User: My target is a RelE/ParE family toxin from a type II toxin-antitoxin system, found in the Terrabacteria group. The binder is a nanobody.

Target sequence: MASYRVSVDRQARKEIRRLPGDMRQRVIRILRALEKKPRPHTGHLLDTAKAGIELDAGVDLYRIRMESWRIVYVIEDEWELITVPAIRKRPPYQYEDLEGLMGRV

Starting nanobody: QVQLVETGGGLVQPGGSLRLSCTASGFTFGFYIMNWVRQAPGKGLEWLSGIDPGRGKTYYADSVKGRFTISRDNAKNTLYLQMNSLQPDDTAVYFCARDFLGLGLGSIDYWGQGTQVTVSS

Co-folded model of the target and the binder:
Amino acid sequence: MASYRVSVDRQARKEIRRLPGDMRQRVIRILRALEKKPRPHTGHLLDTAKAGIELDAGVDLYRIRMESWRIVYVIEDEWELITVPAIRKRPPYQYEDLEGLMGRV
Amino acid sequence: QVQLVETGGGLVQPGGSLRLSCTASGFTFGFYIMNWVRQAPGKGLEWLSGIDPGRGKTYYADSVKGRFTISRDNAKNTLYLQMNSLQPDDTAVYFCARDFLGLGLGSIDYWGQGTQVTVSS
Repeated sequence: MASYRVSVDRQARKEIRRLPGDMRQRVIRILRALEKKPRPHTGHLLDTAKAGIELDAGVDLYRIRMESWRIVYVIEDEWELITVPAIRKRPPYQYEDLEGLMGRV
Repeated sequence: QVQLVETGGGLVQPGGSLRLSCTASGFTFGFYIMNWVRQAPGKGLEWLSGIDPGRGKTYYADSVKGRFTISRDNAKNTLYLQMNSLQPDDTAVYFCARDFLGLGLGSIDYWGQGTQVTVSS
């Protein structure tokens, strides 16, 4: 019933634009699907307490794997809003840069 | 259903000014990134400008920076394009567009019908 709004931060927009065309199309399809299903079974809730990141109540940090890339996004159920601060390549990305990215949400 | 309706096109002399409007309906206008795009005769689509929701940060293609100004009135569900210093090369059909992800042409999901702008002496 509810439909979430997807908002892509400027940094993530730049990262998406640099992807090969087929990967960019996959990102668009994945993000469109999040409007109806913000927590797909292919996604993972990130343990922000283990990473030392504090989030406001009712805010979840999720990750979807896309080959060697990760789509990282924030779910705010109160506002029915999904914010995409980053697309990250695995490795060398680590939890430390997530705290900096979360400050932009 | 989403609708975008452009108005304000017409014939203008070189050096002149024109203001385009786009009235939106069928969605919560203030939540979405909006774009202006044009298509000159026999040419492809050219992204011109975009405006973010909420805070309204604006973006421009180099070809129109300094001459065109995008703005929005969220209370009136209306997007604007102020065009100054118009030249014959600005002759085109101008489209209002909703941009799902802010990627410009690659993520536009709804288009208006377009309004003709003709710059001719």

What does the site look like?

Reply: It spans target strand residues R5, V6 and V8 and a helical surface running from R10 to E35. Hydrophobic side chains, including I16, I28 and L31, lie among many arginines. Numbering is sequential along each chain, with no antibody scheme. Every structure and outcome here is a computed prediction, with no lab measurement behind it.

User: Hypothetically, would F31N make the nanobody worse or better at binding the target?

Reply: Better, by prediction. In CDR1, F31 rests against target R5. Asparagine keeps that contact and adds a backbone hydrogen bond to R5, so a smaller polar residue may suit this strand. This design becomes the baseline, the best so far, on which further edits are made.

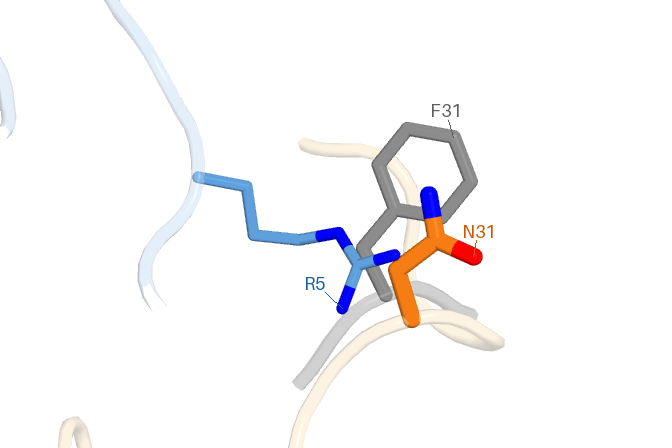
F31N beside target R5, with the old side chain gray, the new one orange and the target blue. The close-ups each come from a single predicted structure, whose polar contacts are dashed; the text goes by what most predictions agree on, which may be fewer bonds.

User: With N31S, D52G and K57R, is binding tightened or loosened?

Reply: Greatly loosened, by the look of the prediction, and the nanobody cannot be placed reliably. In the baseline, N31 meets target R5, while in CDR2, D52 forms a salt bridge with target R13 and K57 lies against target R10. Removing the acid is a plausible cost, but the three edits cannot be separated.

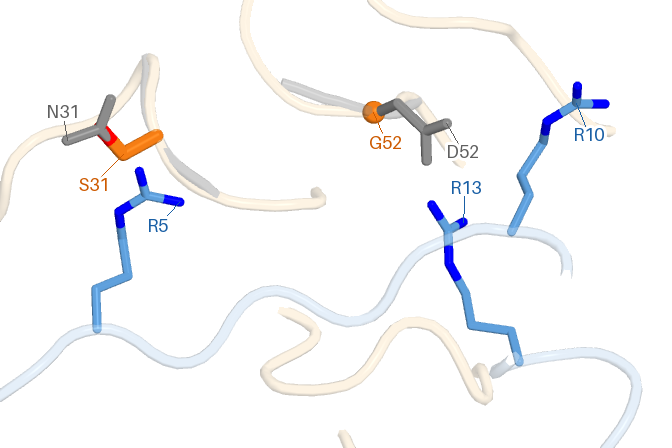
N31S and D52G laid onto the baseline pose, with target R5, R10 and R13.

User: Would N31E, F100Y and L101T likely compromise the binder's hold?

Reply: Yes, severely, according to the prediction, which gives no trustworthy bound arrangement. In the baseline's CDR3, F100 sits against target V6, L31, R32 and E35, and L101 against target V8, I28 and L31. Bringing hydroxyl groups into this largely hydrophobic patch may be costly, though N31E could also contribute.

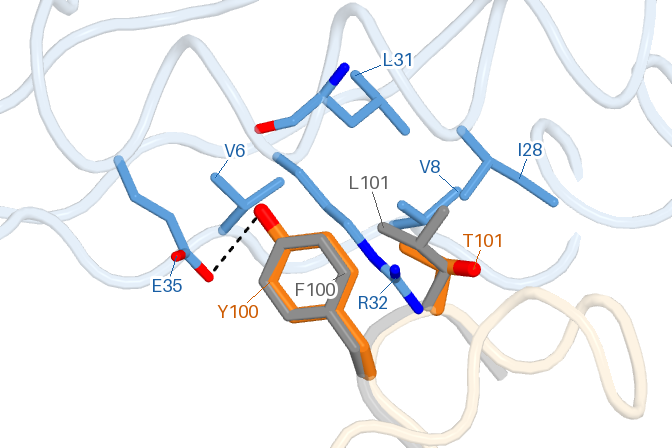
F100Y and L101T with target V6, V8, I28, L31, R32 and E35.

User: Would F100I alone leave it binding any differently from the baseline?

Reply: Yes, it is predicted to bind more weakly. Isoleucine keeps the contact with target R32 but loses V6, L31 and E35. The salt bridge from binder D109 to target R32 also disappears. The shorter, branched side chain apparently cannot span the surface that the ring covers, and F100 stays.

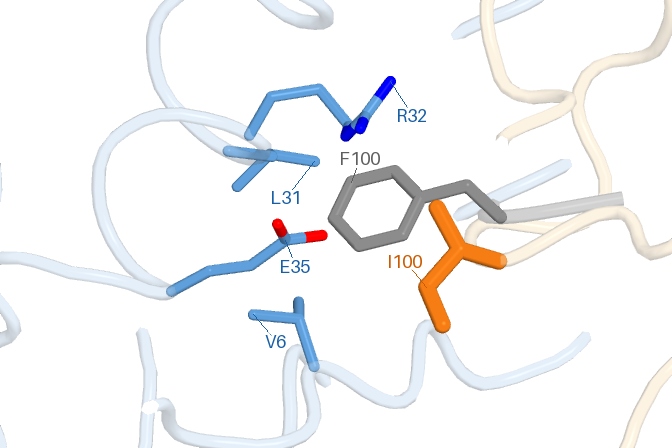
F100I with target V6, L31, R32 and E35.

User: Is the effect of K57W, L101V and G106I on affinity positive, negative or null?

Reply: Positive, as computed. W57 still lies against target R10, without lysine's like charge. V101 keeps only target V8, but I106 in CDR3 reaches target R24 and I28, where glycine hardly grazed I28. Binder Y59 also gains hydrogen bonds to target R10 and R13. No single edit can take the credit, and all three enter the baseline.

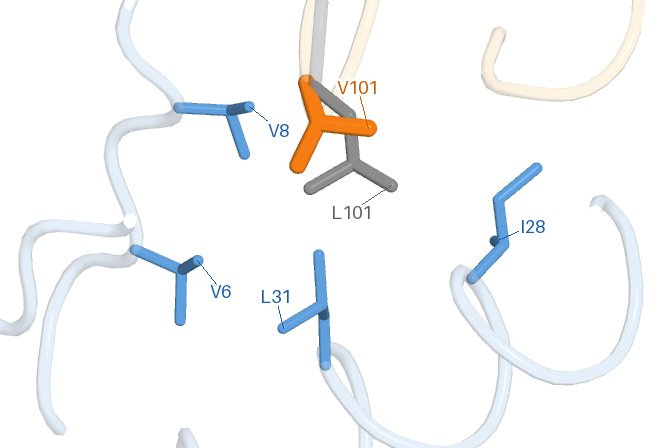
L101V with target V6, V8, I28 and L31.

User: Rate Y59N, F100E and V101L as positive, negative or null for affinity.

Reply: Strongly negative, most likely, with no dependable complex predicted. The edits remove the tyrosine that bonds to target R10 and R13, and put a carboxylate where F100 meets hydrophobic residues and the target's acidic E35. Leucine at 101 is accommodated in earlier designs, so the other two edits are the likelier causes.

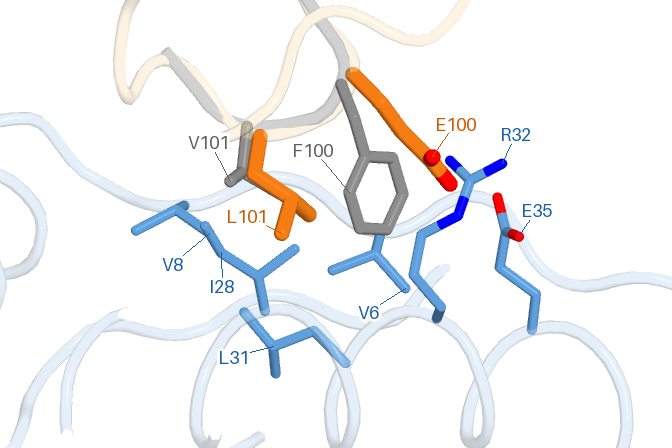
F100E and V101L laid onto the baseline pose, with target V6, V8, I28, L31, R32 and E35.

User: Hypothetically, would V101F make binding worse or better?

Reply: Far worse, in the prediction. Valine touches only target V8, whereas phenylalanine also reaches V6, I28, L31 and R32. However, binder F100 loses its own contacts with target V6 and L31. The neighboring rings seem to compete for one patch, so extra contacts at one position need not improve the whole interface.

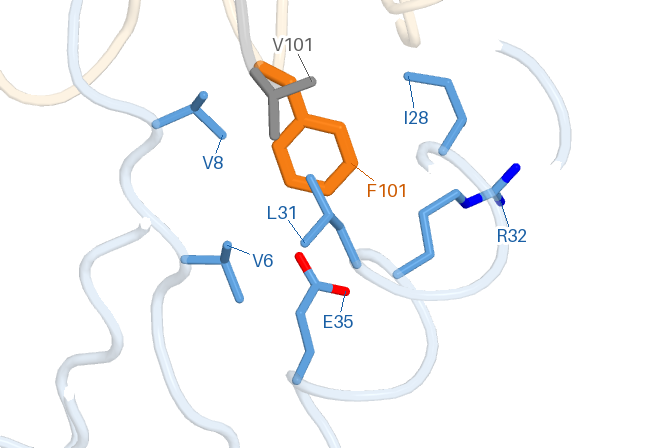
V101F with target V6, V8, I28, L31, R32 and E35.

User: With N31W, F100K and S107N, is binding tightened or loosened?

Reply: Loosened a great deal, as modelled, leaving the binder's position uncertain. In the baseline, N31 touches target R5 and S107 only brushes target I28. F100K is the main suspect, since it trades the ring for a positive charge near target R32, but this design does not isolate it.

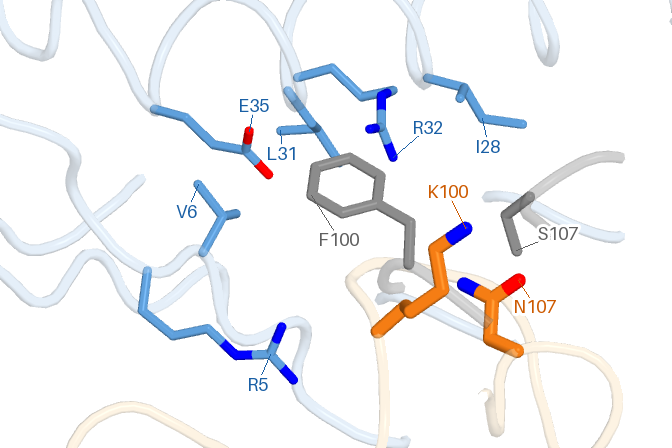
F100K and S107N with target R5, V6, I28, L31, R32 and E35.

User: Would N31Y, D52T and W57K likely compromise the hold?

Reply: Yes, the expected hold is much weaker. Y31 still rests on target R5, but T52 scarcely reaches target R13, so that salt bridge is gone. K57 puts a positive charge back beside target R10. Losing an acid while adding a base probably makes CDR2 a poor match for these arginines.

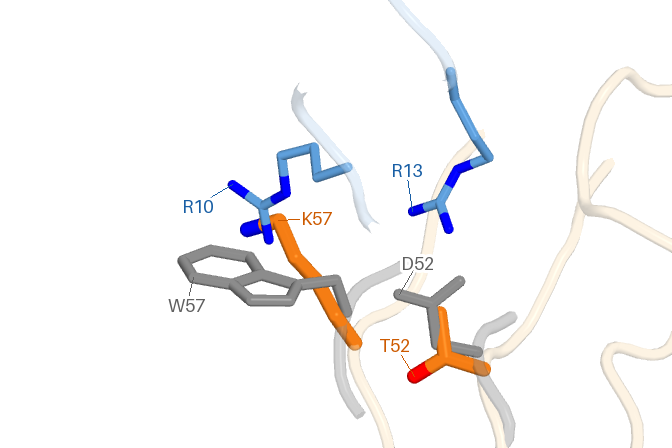
W57K and D52T with target R10 and R13.

User: Would F100L leave it binding any differently from the baseline?

Reply: Yes, far more weakly, by prediction. Leucine retains target V6 and R32 but loses L31 and E35. Binder V101 picks up target L31, evidently without making up the loss. Hydrophobicity alone seems insufficient at 100, where the ring's size and flat shape may matter.

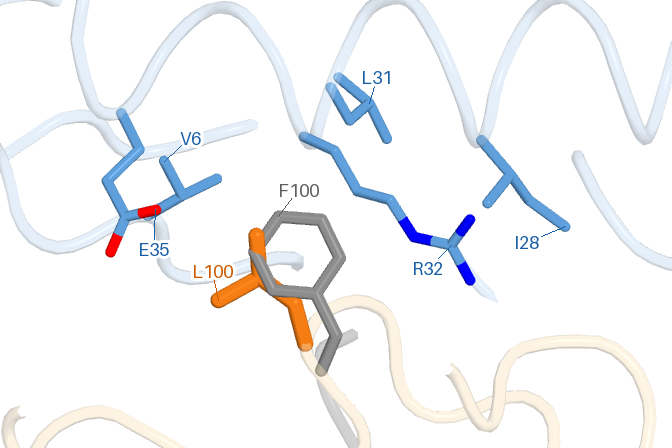
F100L with target V6, I28, L31, R32 and E35.

User: Is the effect of D52N, Y59D and F100R positive, negative or null?

Reply: Strongly negative for predicted affinity, and no reliable binding mode emerges. The edits disturb the salt bridge to target R13, the tyrosine's hydrogen bonds to R10 and R13, and the ring's packing around target L31. Arginine at 100 might also repel target R32. Any of these could contribute.

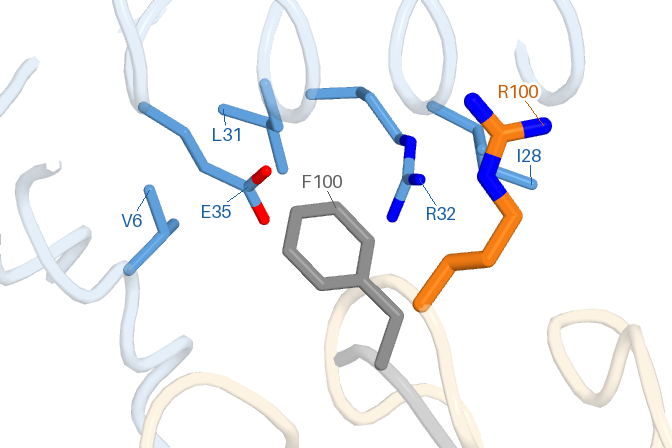
F100R with target V6, I28, L31, R32 and E35.

User: Rate W57K, V101I and I106D as positive, negative or null for affinity.

Reply: Positive, most likely, going by the prediction. I101 keeps target V8 and adds L31, while D106 exchanges hydrophobic packing for a salt bridge with target R24. K57 still touches target R10, although binder Y59 loses its hydrogen bonds. The fuller packing and new charge pair may outweigh that loss. All three edits pass into the baseline.

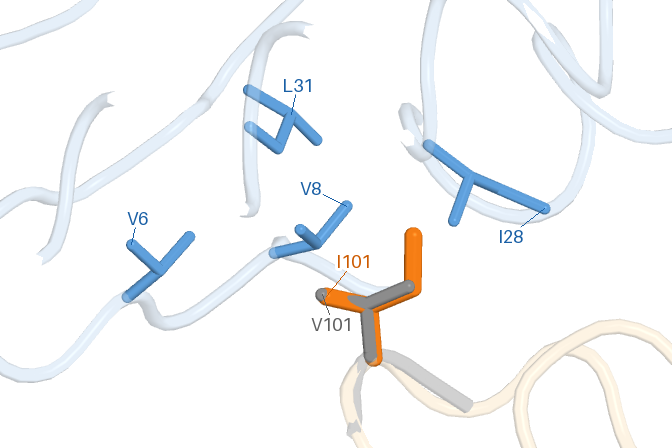
V101I with target V6, V8, I28 and L31.

User: Hypothetically, would N31K, I101V and D106L make binding worse or better?

Reply: Much worse, as computed. V101 gives up target L31, and L106 only skims target R24 and I28, with no salt bridge. K31 makes a backbone hydrogen bond to target R5, and binder Y32 and F100 also gain contacts there. Those gains apparently fail to offset the CDR3 losses, and lysine's charge may be a further cost.

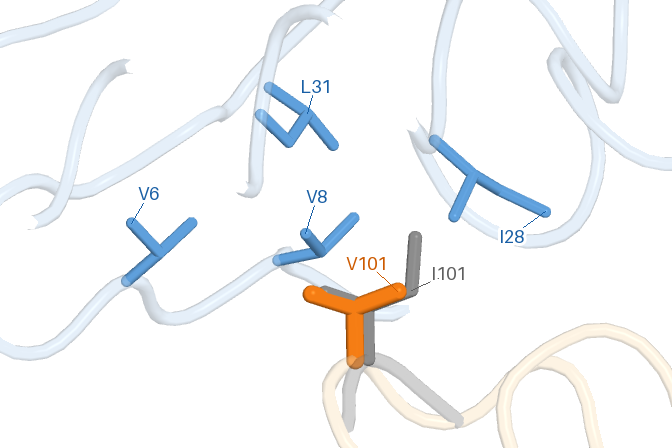
I101V with target V6, V8, I28 and L31.

User: With F100V, G102D and D106W, is binding tightened or loosened?

Reply: Sharply loosened, by the look of the prediction, which cannot settle on a placement. The design shrinks F100, removes the acid paired with target R24, and replaces G102, whose backbone hydrogen bonds to target R17. Glycine may permit a loop shape that aspartate resists, but its share of the effect is unknown.

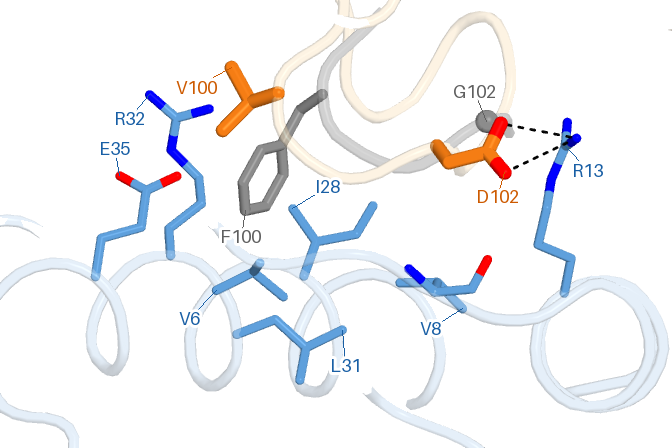
F100V and G102D with target V6, V8, R13, I28, L31, R32 and E35.

User: On the present baseline, would F100L likely compromise the hold?

Reply: Yes, a large loss is predicted, this time without a credible complex to inspect. Baseline F100 still covers target V6, L31, R32 and E35. Having I101 and D106 in the loop does not appear to make the ring dispensable.

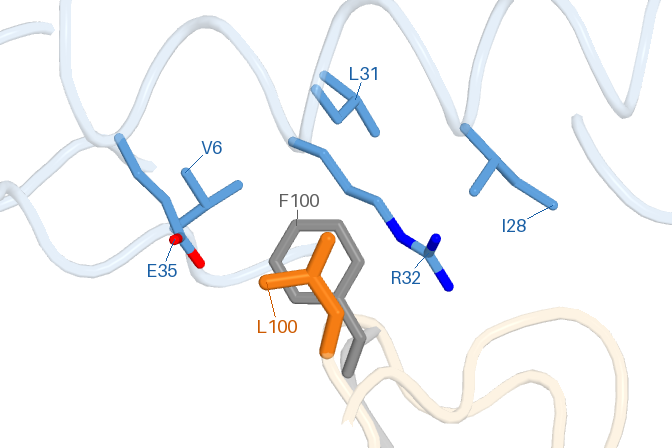
F100L among target V6, I28, L31, R32 and E35.

User: Would N31F, I101Y and L103P leave it binding any differently?

Reply: Yes, it is expected to bind far more weakly, and its placement is unresolved. Baseline L103 nestles against target R13, I16, R17, R24 and I28. Proline would shorten that reach and constrain the backbone, while tyrosine at 101 might crowd F100 as phenylalanine seems to. N31F also reverses an earlier gain.

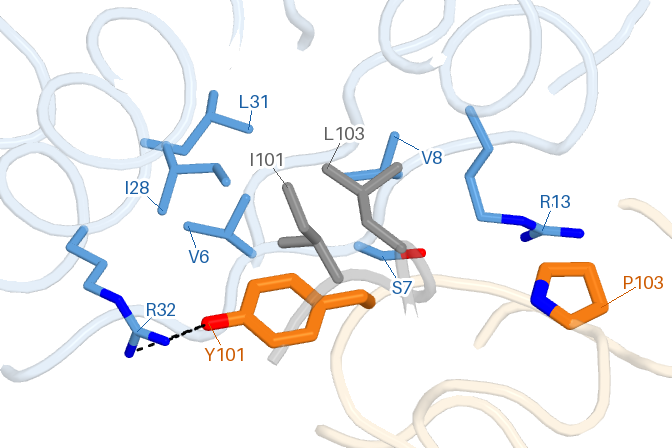
I101Y and L103P with target V6, S7, V8, R13, I28, L31 and R32.

User: Is the effect of I33E on affinity positive, negative or null?

Reply: Negative, as modelled. In CDR1, I33 makes only glancing contact with target R13. Glutamate forms a salt bridge there, but binder K57 loses its packing against target R10. The contacts do not fully explain the result. Binder D52 already pairs with R13, so a second acid may add little while being costly to bury.

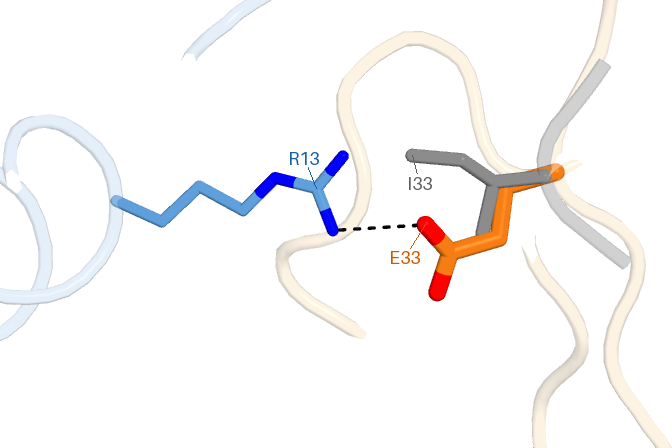
I33E with target R13.

User: Rate I33D, I101L and D106I as positive, negative or null for affinity.

Reply: Strongly negative, the prediction suggests. D33 pairs with target R13, and binder K57 again loses target R10. L101 spreads across target V6, V8, I28 and L31, while I106 lies against target R24 and I28 in place of the salt bridge. The acid at 33 and the lost charge pair are plausible costs, though neither is isolated here.

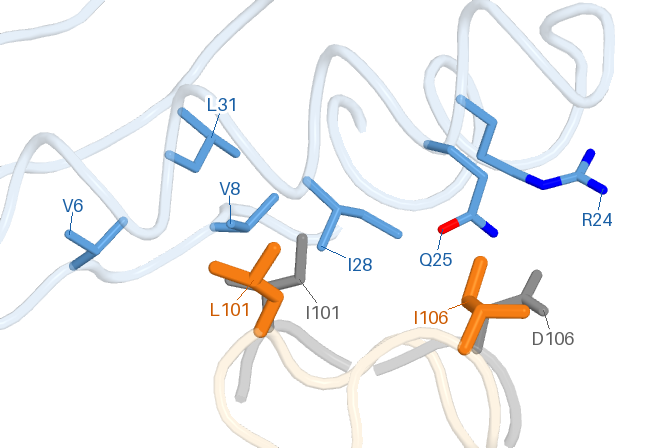
I101L and D106I with target V6, V8, R24, Q25, I28 and L31.

User: Which design ranks highest overall?

Reply: The baseline formed by W57K, V101I and I106D. Relative to the start, it carries F31N, L101I and G106D, with position 57 back at lysine. It ranks far above the start in predicted binding, and its interface is modelled with confidence.

Its sequence: QVQLVETGGGLVQPGGSLRLSCTASGFTFGNYIMNWVRQAPGKGLEWLSGIDPGRGKTYYADSVKGRFTISRDNAKNTLYLQMNSLQPDDTAVYFCARDFIGLGLDSIDYWGQGTQVTVSS

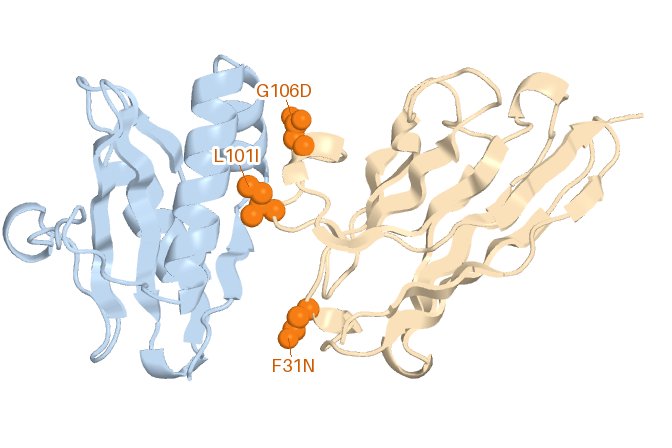
The whole complex, with the target pale blue, the binder pale orange and side chains that differ from the start as orange spheres.

User: What does this target want from a binder?

Reply: The predictions favor a hydrophobic CDR3 center with well-placed acids around it. Phenylalanine at 100 has the clearest support, covering target V6, L31, R32 and E35. Beside it, they favor a modest aliphatic residue at 101, isoleucine in the best design. G102 bonds to target R17 and L103 lies across the helices, though neither is varied alone.

Around that center, binder D52 pairs with target R10 and R13, D106 with R24, and D109 with R32. Support for these acids comes from contacts and, for 52 and 106, combined edits. At 31, asparagine is preferred over phenylalanine.

The predictions argue against aliphatic or charged replacements for F100, an aromatic ring at 101, and removing the acids at 52 or 106. They also disfavor an acid at 33: even on this arginine-rich surface, another salt bridge does not guarantee better predicted binding.